# Redesigning a nanobody against a plasmid stabilization protein

The target is a plasmid stabilization protein from an unclassified member of the Opitutaceae. The binder is a nanobody, and both chains are numbered sequentially as shown.

Target sequence: MPPGYDFSLSSKAIRSLLGASTRWRRMTMDAIEQLAGNPFAEADLKESSSEGRTYPVVVRENIIITYWVDHGARIVHVMLIEFVKD

Starting nanobody sequence: QVQLQESGGGLVQAGGSLRLSCATSTHIASLRAVAWFRQAPGKEREFVAVLRLELDLTDYANSVKNRFTISRDNAKNTVYLQMNSLKPEDTAVYYCAATRRVLIPKKAEYYDNWGQGTQVTVSS

Co-folded model of the target and the binder:
């Protein structure tokens, strides 16, 4: 049994998915499931809020996912999903 | 088109501080990101700091981490770069950049609005 986490989507992340093409939606969900399945993997970038919280960022093709990992709850919280053109 | 104007550059001794300002022609909240880049003579333009506005997230180049702070004042439509503990290696023209588009924050090609730059010179 692989030790994986659940995930959650913010309302902003949900709106991005709803506006995306079927292909981009599928690719994004696959990426989110990979993040939840491997919550300790290194992210491509790390950003910080003014309150000091660090937000890992992964880039998959033109998909950018900003998230944080709640190890206490075993949840990957997806905060932003963005699609880069070009 | 967003217009950007940098100010606050100048000559300062090593160990000193400067605050750069980037005045924007639009509300900061309408932008996706504002960043600072710098270019020293004979070198390529390099990333310094970024503010991603959706969640108010910041990131910095390793060479300036813990010395520089990016911030904003929405009422003044201005983004700041507070530069502390300045070193001669920080000498460069500093550029403000912004975009309304989704971006990879540290890559200059994702920014479609640029200021004209302000010179920062740090003497030893």
């Amino acid at each position: 049994m692989p030790p994986g986490y659940d995930f959650s989507l913010s309302s902003k992340a949900i709106r991005s998915l709803l506006g995306a093409s079927t292909r981009w939606r599928r690719m994004t969900m696959d990426a989110i499931e990979q993040l939840a399945g491997n919550p300790f993997a290194e992210a491509d970038l790390k950003e910080s809020s003014s309150e000091g919280r660090t937000y890992p960022v992964v880039v998959r093709e033109n998909i950018i996912i900003t998230y944080w990992v709640d190890h206490g709850a075993r949840i990957v919280h997806v905060m932003l999903i963005e699609f880069v053109k070009d | 088109q967003v217009q950007l104007q940098e100010s606050g550059g100048g000559l300062v001794q090593a160990g000193g501080s400067l605050r750069l300002s980037c005045a924007t022609s639009t509300h900061i909240a309408s932008l996706r990101a504002v960043a600072w880049f710098r270019q020293a003579p004979g070198k390529e333009r390099e990333f310094v700091a970024v503010l991603r506005l959706e969640l108010d997230l910041t990131d910095y180049a390793n060479s300036v981490k813990n010395r520089f702070t990016i911030s904003r004042d929405n009422a003044k439509n201005t983004v700041y770069l507070q530069m502390n503990s300045l070193k001669p290696e920080d000498t460069a023209v500093y550029y403000c950049a912004a975009t309304r588009r989704v971006l990879i924050p540290k890559k200059a090609e994702y920014y479609d609005n640029w200021g004209q730059g302000t010179q920062v010179t740090v003497s030893s």

Every structure and every binding effect described below was calculated; none was measured in a laboratory.

## 1. R52W/T58N

This mutant changed two residues of the binder's second loop, CDR2: arginine to tryptophan at position 52, and threonine to asparagine at position 58. Predicted affinity was lower than for the parent sequence, here the starting nanobody, which was kept. Neither sequence was placed on the target with confidence, so no contacts could be compared. Tryptophan removes a positive charge and adds a large aromatic ring, while asparagine stays polar, but the models cannot say which change mattered.

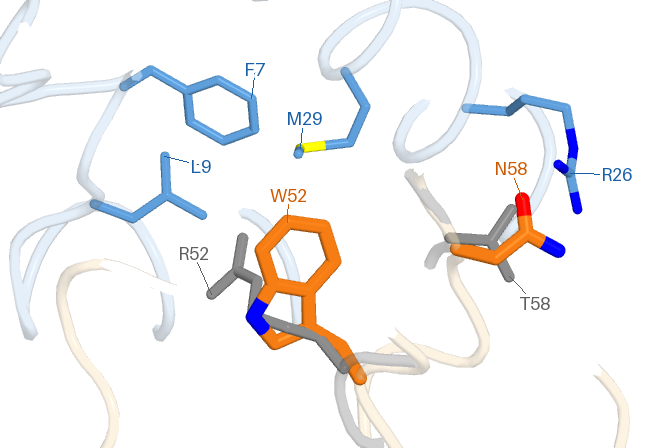
R52W and T58N, with the old binder laid onto the new pose: old side chains in gray, new ones in orange, and the target's F7, L9, R26 and M29 in blue. In every panel, a dashed line is a polar contact in that particular model; the text counts only contacts that most of the models share.

## 2. E54D/I104G

Here glutamate 54 in CDR2 became the shorter aspartate, and isoleucine 104 in the third loop, CDR3, became glycine. The predicted effect was negative, and the parent sequence stayed unchanged. Position 54 kept its negative charge, whereas position 104 lost its whole hydrophobic side chain. That loss is a plausible cause, but without a reliable pose for either sequence it remains a guess.

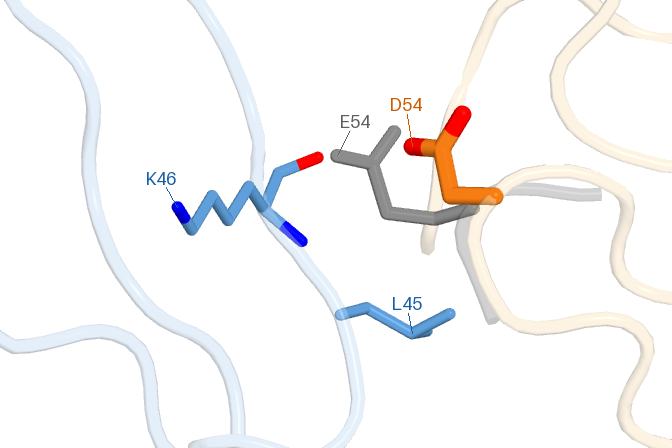
E54D, with the old binder laid onto the new pose, near the target's L45 and K46.

## 3. D56G/P105V

The next replacements were aspartate to glycine at position 56 in CDR2 and proline to valine at position 105 in CDR3. Predicted affinity was again lower, and neither was carried forward. D56G removes a charge and a side chain, while P105V exchanges one nonpolar residue for another. The binding position was still uncertain before and after, so the contacts offer no explanation.

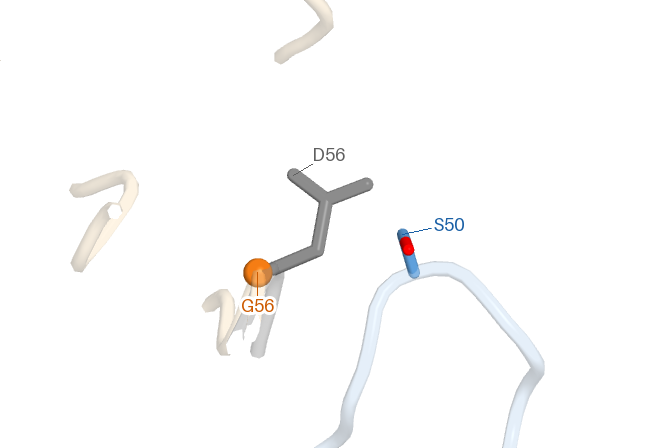
D56G, shown beside the target's S50.

## 4. L103G/K106R

Both edits fell in CDR3: leucine 103 became glycine, and lysine 106 became arginine. The predicted effect was positive and large, and this mutant became the new parent sequence. It was also the first to be placed confidently on the target. G103 sat lightly against the target's I64 and V84, and R106 brushed L45. Removing the bulky leucine may have let CDR3 sit closer, since K106R preserved the positive charge, but the two replacements were not tested apart.

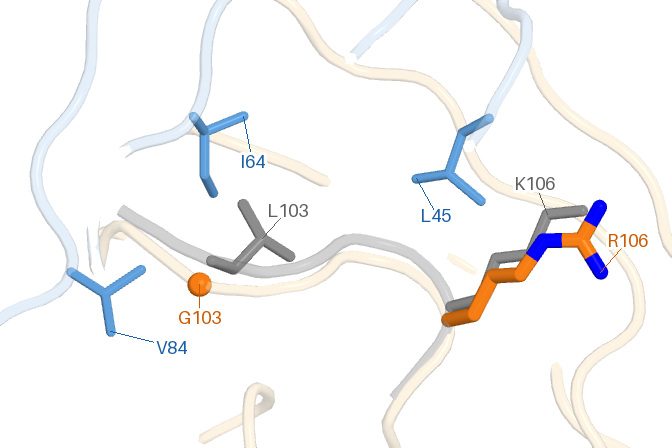
L103G and K106R, with the target's L45, I64 and V84.

## 5. L57V/R106Y

This mutant shortened a hydrophobic residue in CDR2, leucine 57 to valine, and turned arginine 106 in CDR3 into tyrosine. Predicted affinity was far lower, so the parent sequence was retained. In the parent, L57 packed against the target's E47, S49 and Y55, while R106 made only slight contact with L45. The mutant had no reliable pose, and those contacts could no longer be assigned. Loss of the positive charge at 106, near an acidic residue such as E47, may have contributed; the pair does not show which edit did the damage.

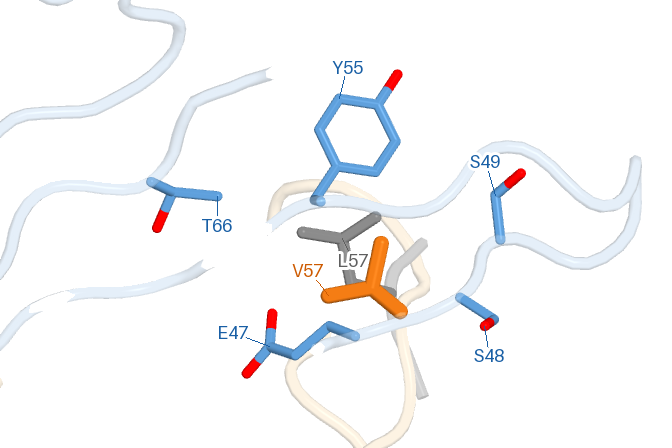
L57V, with the target's E47, S48, S49, Y55 and T66.

## 6. R52I/L57Q/T58K

Three CDR2 residues changed together: arginine 52 to isoleucine, leucine 57 to glutamine, and threonine 58 to lysine. The predicted effect was strongly negative, and the parent sequence was kept. In that parent, R52 formed salt bridges with the target's E47 and E82, packed on E47 and hydrogen-bonded to T66. L57 packed on E47, S49 and Y55, and T58 hydrogen-bonded to the backbone of S48 through both its own backbone and its side chain. None of this could be placed with confidence in the mutant. Isoleucine cannot carry the charge that paired with the two glutamates, which probably accounts for part of the loss.

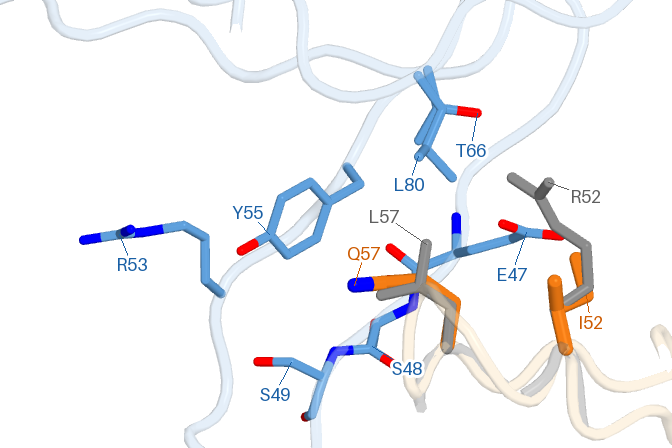
L57Q and R52I, with the variant laid onto the earlier design's pose, near the target's E47, S48, S49, R53, Y55, T66 and L80.

## 7. E54V/L55F

Two neighbors in CDR2 were replaced, glutamate 54 by valine and leucine 55 by phenylalanine. Predicted affinity was lower, and the parent sequence stood. E54 had packed on the target's K12 and L80 and formed a salt bridge with K12; V54 kept the packing but not the salt bridge. At position 55, leucine and phenylalanine both packed on M79 and L80. The lost charge pairing is therefore the likeliest reason, though the larger ring at 55 cannot be excluded.

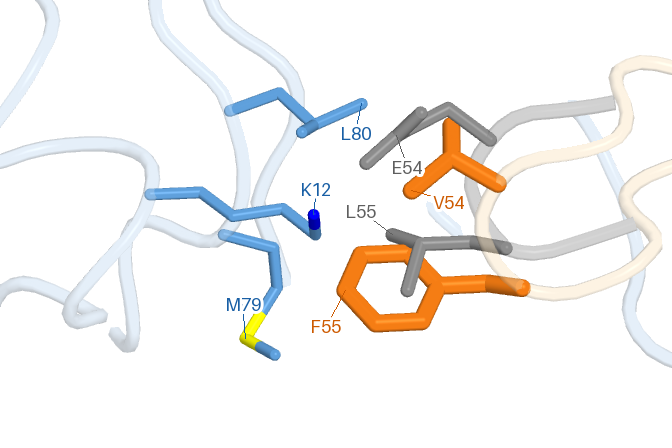
L55F and E54V, with the target's K12, M79 and L80.

## 8. R32Y/D56G/A108V

One residue changed in each loop: arginine 32 to tyrosine in CDR1, aspartate 56 to glycine in CDR2, and alanine 108 to valine in CDR3. Predicted affinity was higher, and all three replacements entered the parent sequence. R32 had formed a salt bridge with the target's E82, while Y32 hydrogen-bonded to E82 and packed on it. Position 56 lay lightly against S48, S49 and S50 in both versions, and position 108 had no lasting contact with the target in either. L55, which was not edited, lost its packing on M79. Tyrosine's combination of aromatic ring and hydroxyl may suit E82, but the gain belongs to the set.

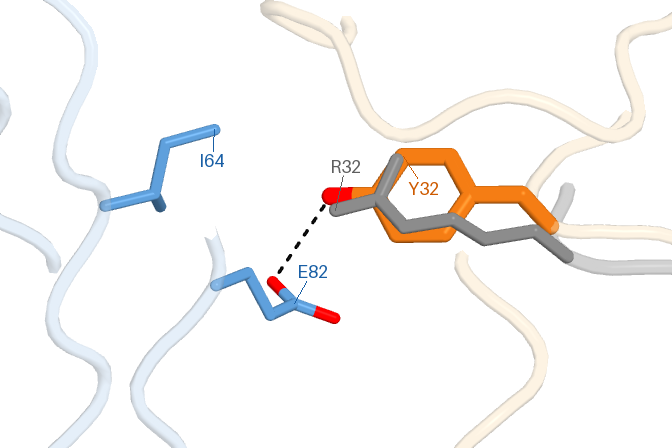
R32Y, with the target's I64 and E82.

## 9. L55F/D59Q/P105G

Leucine 55 became phenylalanine and aspartate 59 became glutamine, both in CDR2, while proline 105 in CDR3 became glycine. The predicted effect was negative and large, so none was kept. Several contacts nevertheless grew. F55 packed on the target's M79 as well as L80, and Q59 packed on L45 and E47 and hydrogen-bonded to E47, where D59 had made only light contact with L45, K46 and E47. The unedited I104 also packed on L45. Against this, position 105 lost its light contact with L45 and E47, and Y110 no longer packed on V84. The modelled contacts do not explain so large a fall.

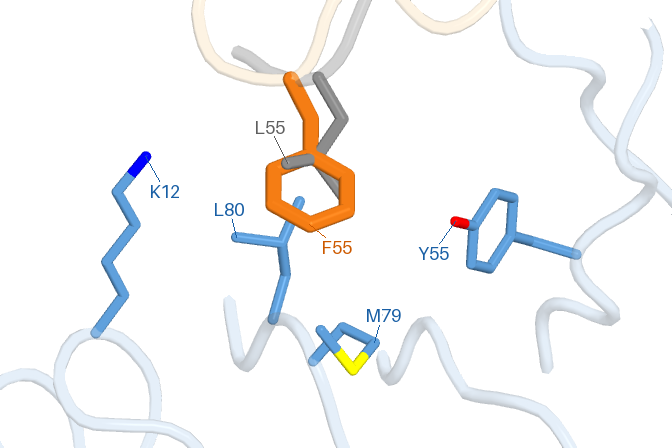
L55F, with the target's K12, Y55, M79 and L80.

## 10. G56R/I104L

In CDR2, glycine 56 became arginine, and in CDR3, isoleucine 104 became leucine. Predicted affinity was far lower, and the parent sequence remained. R56 still made only light contact with the target's S48, S49 and S50, despite its size and charge. L104 kept the packing on V59 and added I64. Elsewhere, the binder's D59 came close to the target's E47, placing two negative charges near each other. That repulsion may have contributed, but it seems a small cause for a large drop.

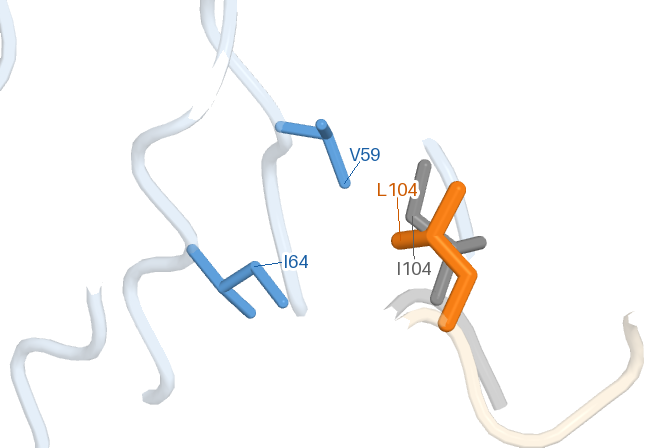
I104L, with the target's V59 and I64.

## 11. L57N/Y110R

This pair exchanged leucine 57 in CDR2 for asparagine and tyrosine 110 in CDR3 for arginine. Predicted affinity was essentially unchanged, and the parent sequence was retained. N57 hydrogen-bonded to the target's E47 and packed on E47, S48 and Y55, losing S49. R110 gave up the packing on V84 that Y110 had made, and its side chain hydrogen-bonded to the backbone of K85 instead. Nearby, the backbone of E54 gained a hydrogen bond to K12, L55 packed on Y55, and V102 paired backbone to backbone with K85. New polar contacts may simply have offset the hydrophobic ones lost.

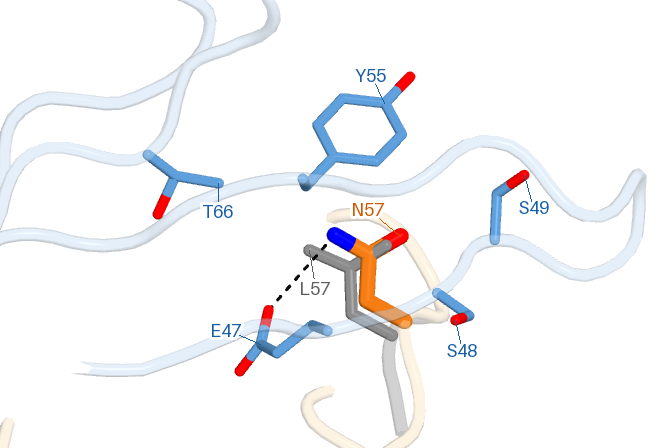
L57N, with the target's E47, S48, S49, Y55 and T66.

## 12. V34M/R101K/Y110D

Valine 34 in CDR1 became methionine, and in CDR3 arginine 101 became lysine and tyrosine 110 became aspartate. The predicted effect was positive, and the three replacements joined the parent sequence. Positions 34 and 101 had no lasting contact with the target before or after, and D110 lost the packing of Y110 on V84. V102 also stopped packing on F83. In exchange, I104 packed on L45, and R106 formed a salt bridge with E47. That new charge pairing may have helped, although the contacts do not reveal which edit brought it about.

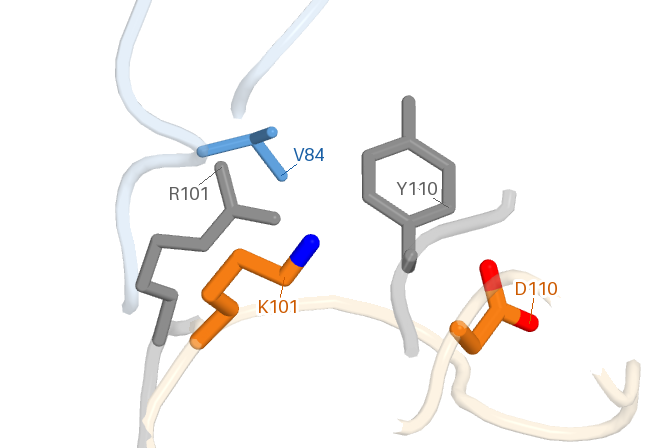
Y110D and R101K, with the target's V84.

## 13. R52Y/L57F/T58L

Three CDR2 positions were replaced: arginine 52 by tyrosine, leucine 57 by phenylalanine, and threonine 58 by leucine. Predicted affinity was far lower, and the parent sequence was kept. The parent still had R52 bridging the target's E47 and E82 and bonded to T66, L57 against E47, S49 and Y55, and T58 bonded to S48. The mutant had no trustworthy pose. Tyrosine lacks arginine's charge and leucine lacks threonine's hydroxyl, so two of the polar links probably could not be rebuilt.

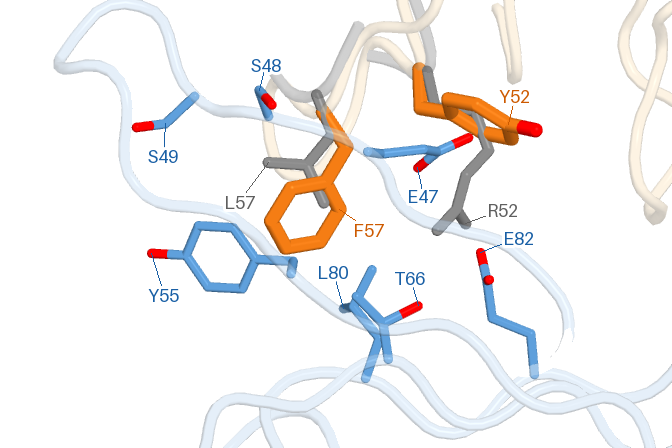
L57F and R52Y, with the variant laid onto the earlier design's pose, near the target's E47, S48, S49, Y55, T66, L80 and E82.

## 14. Y32F/L57R

Tyrosine 32 in CDR1 became phenylalanine, and leucine 57 in CDR2 became arginine. The predicted effect was strongly negative, and neither change was carried forward. Y32 had hydrogen-bonded to the target's E82 and packed on it, while L57 covered E47, S49 and Y55. After the replacements, the binding position was no longer defined. Phenylalanine keeps the ring but has no hydroxyl for E82, a likely part of the loss; the share due to L57R is unknown.

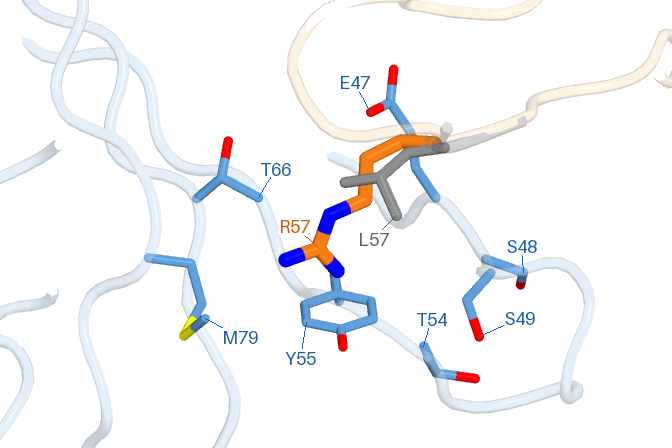
L57R, with the variant laid onto the earlier design's pose, near the target's E47, S48, S49, T54, Y55, T66 and M79.

## 15. L57R/T58I/V102L

Leucine 57 became arginine and threonine 58 became isoleucine in CDR2, while valine 102 in CDR3 became leucine. Predicted affinity fell sharply, leaving the parent sequence in place. There, T58 was hydrogen-bonded to the target's S48, L57 packed on E47, S49 and Y55, and V102 packed on E82 and V84. No confident arrangement replaced these contacts. Isoleucine cannot supply the side-chain hydrogen bond of threonine, which may be one reason among several.

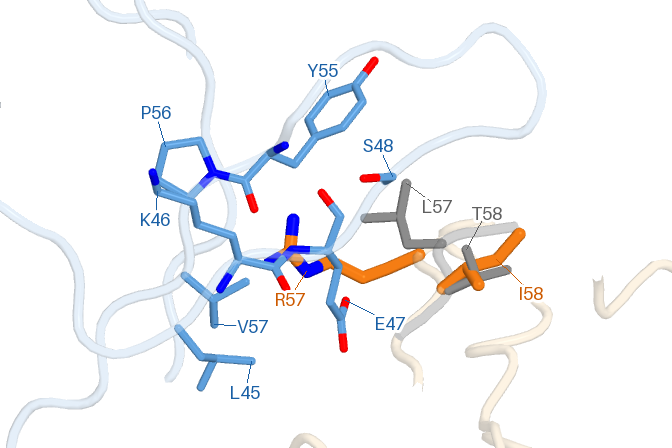
L57R and T58I, with the variant laid onto the earlier design's pose, near the target's L45, K46, E47, S48, Y55, P56 and V57.

## 16. Y32N/G103S

This mutant put asparagine in place of tyrosine 32 in CDR1 and serine in place of glycine 103 in CDR3. The predicted effect was negative and large, and the parent sequence was retained. Y32 had bonded to and packed on the target's E82, and G103 had rested lightly near I64 and V84. Neither contact survived in a dependable pose. Asparagine is polar but has no aromatic ring to cover E82, a possible cause; the small side chain added at 103 may also have mattered.

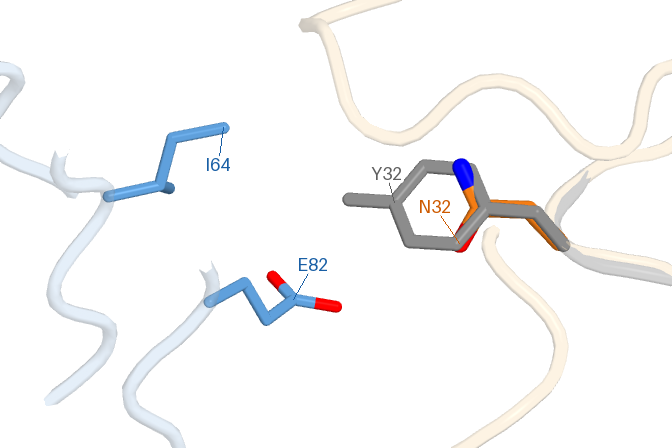
Y32N, with the variant laid onto the earlier design's pose, near the target's I64 and E82.

## 17. R52K/D59N

Both edits were in CDR2, arginine 52 to lysine and aspartate 59 to asparagine. Predicted affinity was far lower, and the parent sequence stayed as it was. K52 kept the salt bridges with the target's E47 and E82 and the packing on E47, but lost the hydrogen bond to T66. N59 gained a side-chain hydrogen bond to the backbone of K46. L55 now packed on K12, E54 stopped packing on K12 and L80, and R106 lost its salt bridge with E47. Lysine has fewer hydrogen-bonding groups than arginine, which may explain the loss at T66, though not the full size of the drop.

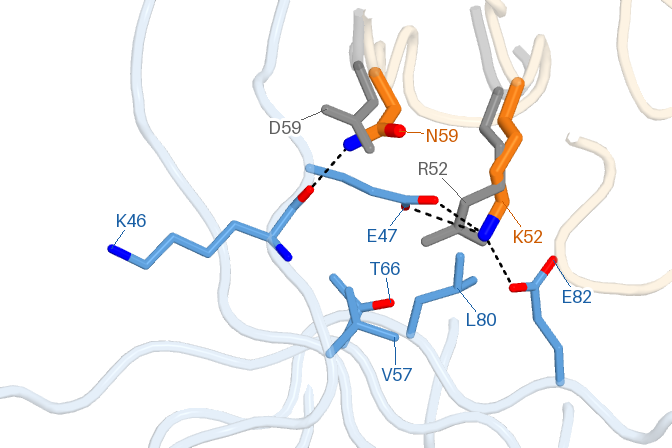
R52K and D59N, with the target's K46, E47, V57, T66, L80 and E82.

## The final sequence

The best predicted design was the parent sequence left after the last mutant. It combines R32Y, V34M, D56G, R101K, L103G, K106R, A108V and Y110D, and its predicted affinity is far higher than that of the starting nanobody.

Final nanobody sequence: QVQLQESGGGLVQAGGSLRLSCATSTHIASLYAMAWFRQAPGKEREFVAVLRLELGLTDYANSVKNRFTISRDNAKNTVYLQMNSLKPEDTAVYYCAATRKVGIPRKVEDYDNWGQGTQVTVSS

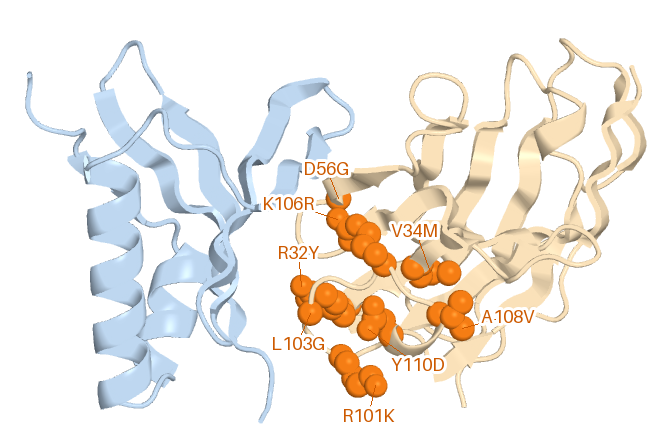
The whole final complex, with the target in pale blue, the binder in pale orange, and the side chains that differ from the start as orange spheres.

## What this target wants from a binder

The predictions favor a CDR2 that answers the target's charges. Arginine at 52 reaches E47, E82 and T66; uncharged replacements all did worse, and so did lysine, always alongside other edits. Glutamate at 54 pairs with K12, and losing that charge is best avoided. Threonine at 58 bonds to the backbone of S48, and no substitute tried there helped.

Hydrophobic side chains fill the space between these polar links. Leucine at 55 covers L80, and phenylalanine brought no gain in either combination. Leucine at 57 lies on E47, S49 and Y55. Asparagine was tolerated there, while valine, glutamine, phenylalanine and arginine appeared only in mutants that fared far worse.

In CDR1, tyrosine at 32 suits E82, apparently through both its ring and its hydroxyl. In CDR3, V102 packs on E82 and V84, and I104 on L45, V59 and I64; leucine at either position came with a large predicted loss. Arginine at 106 can pair with E47, and glycine at 103 keeps bulk away from I64 and V84. Position 110 seems more permissive, since its packing on V84 could be given up.

It seems wise to avoid arginine at 56 and changes at D59 or P105, though the contacts explain these losses poorly. No replacement was tried alone, so each lesson about a single position remains provisional.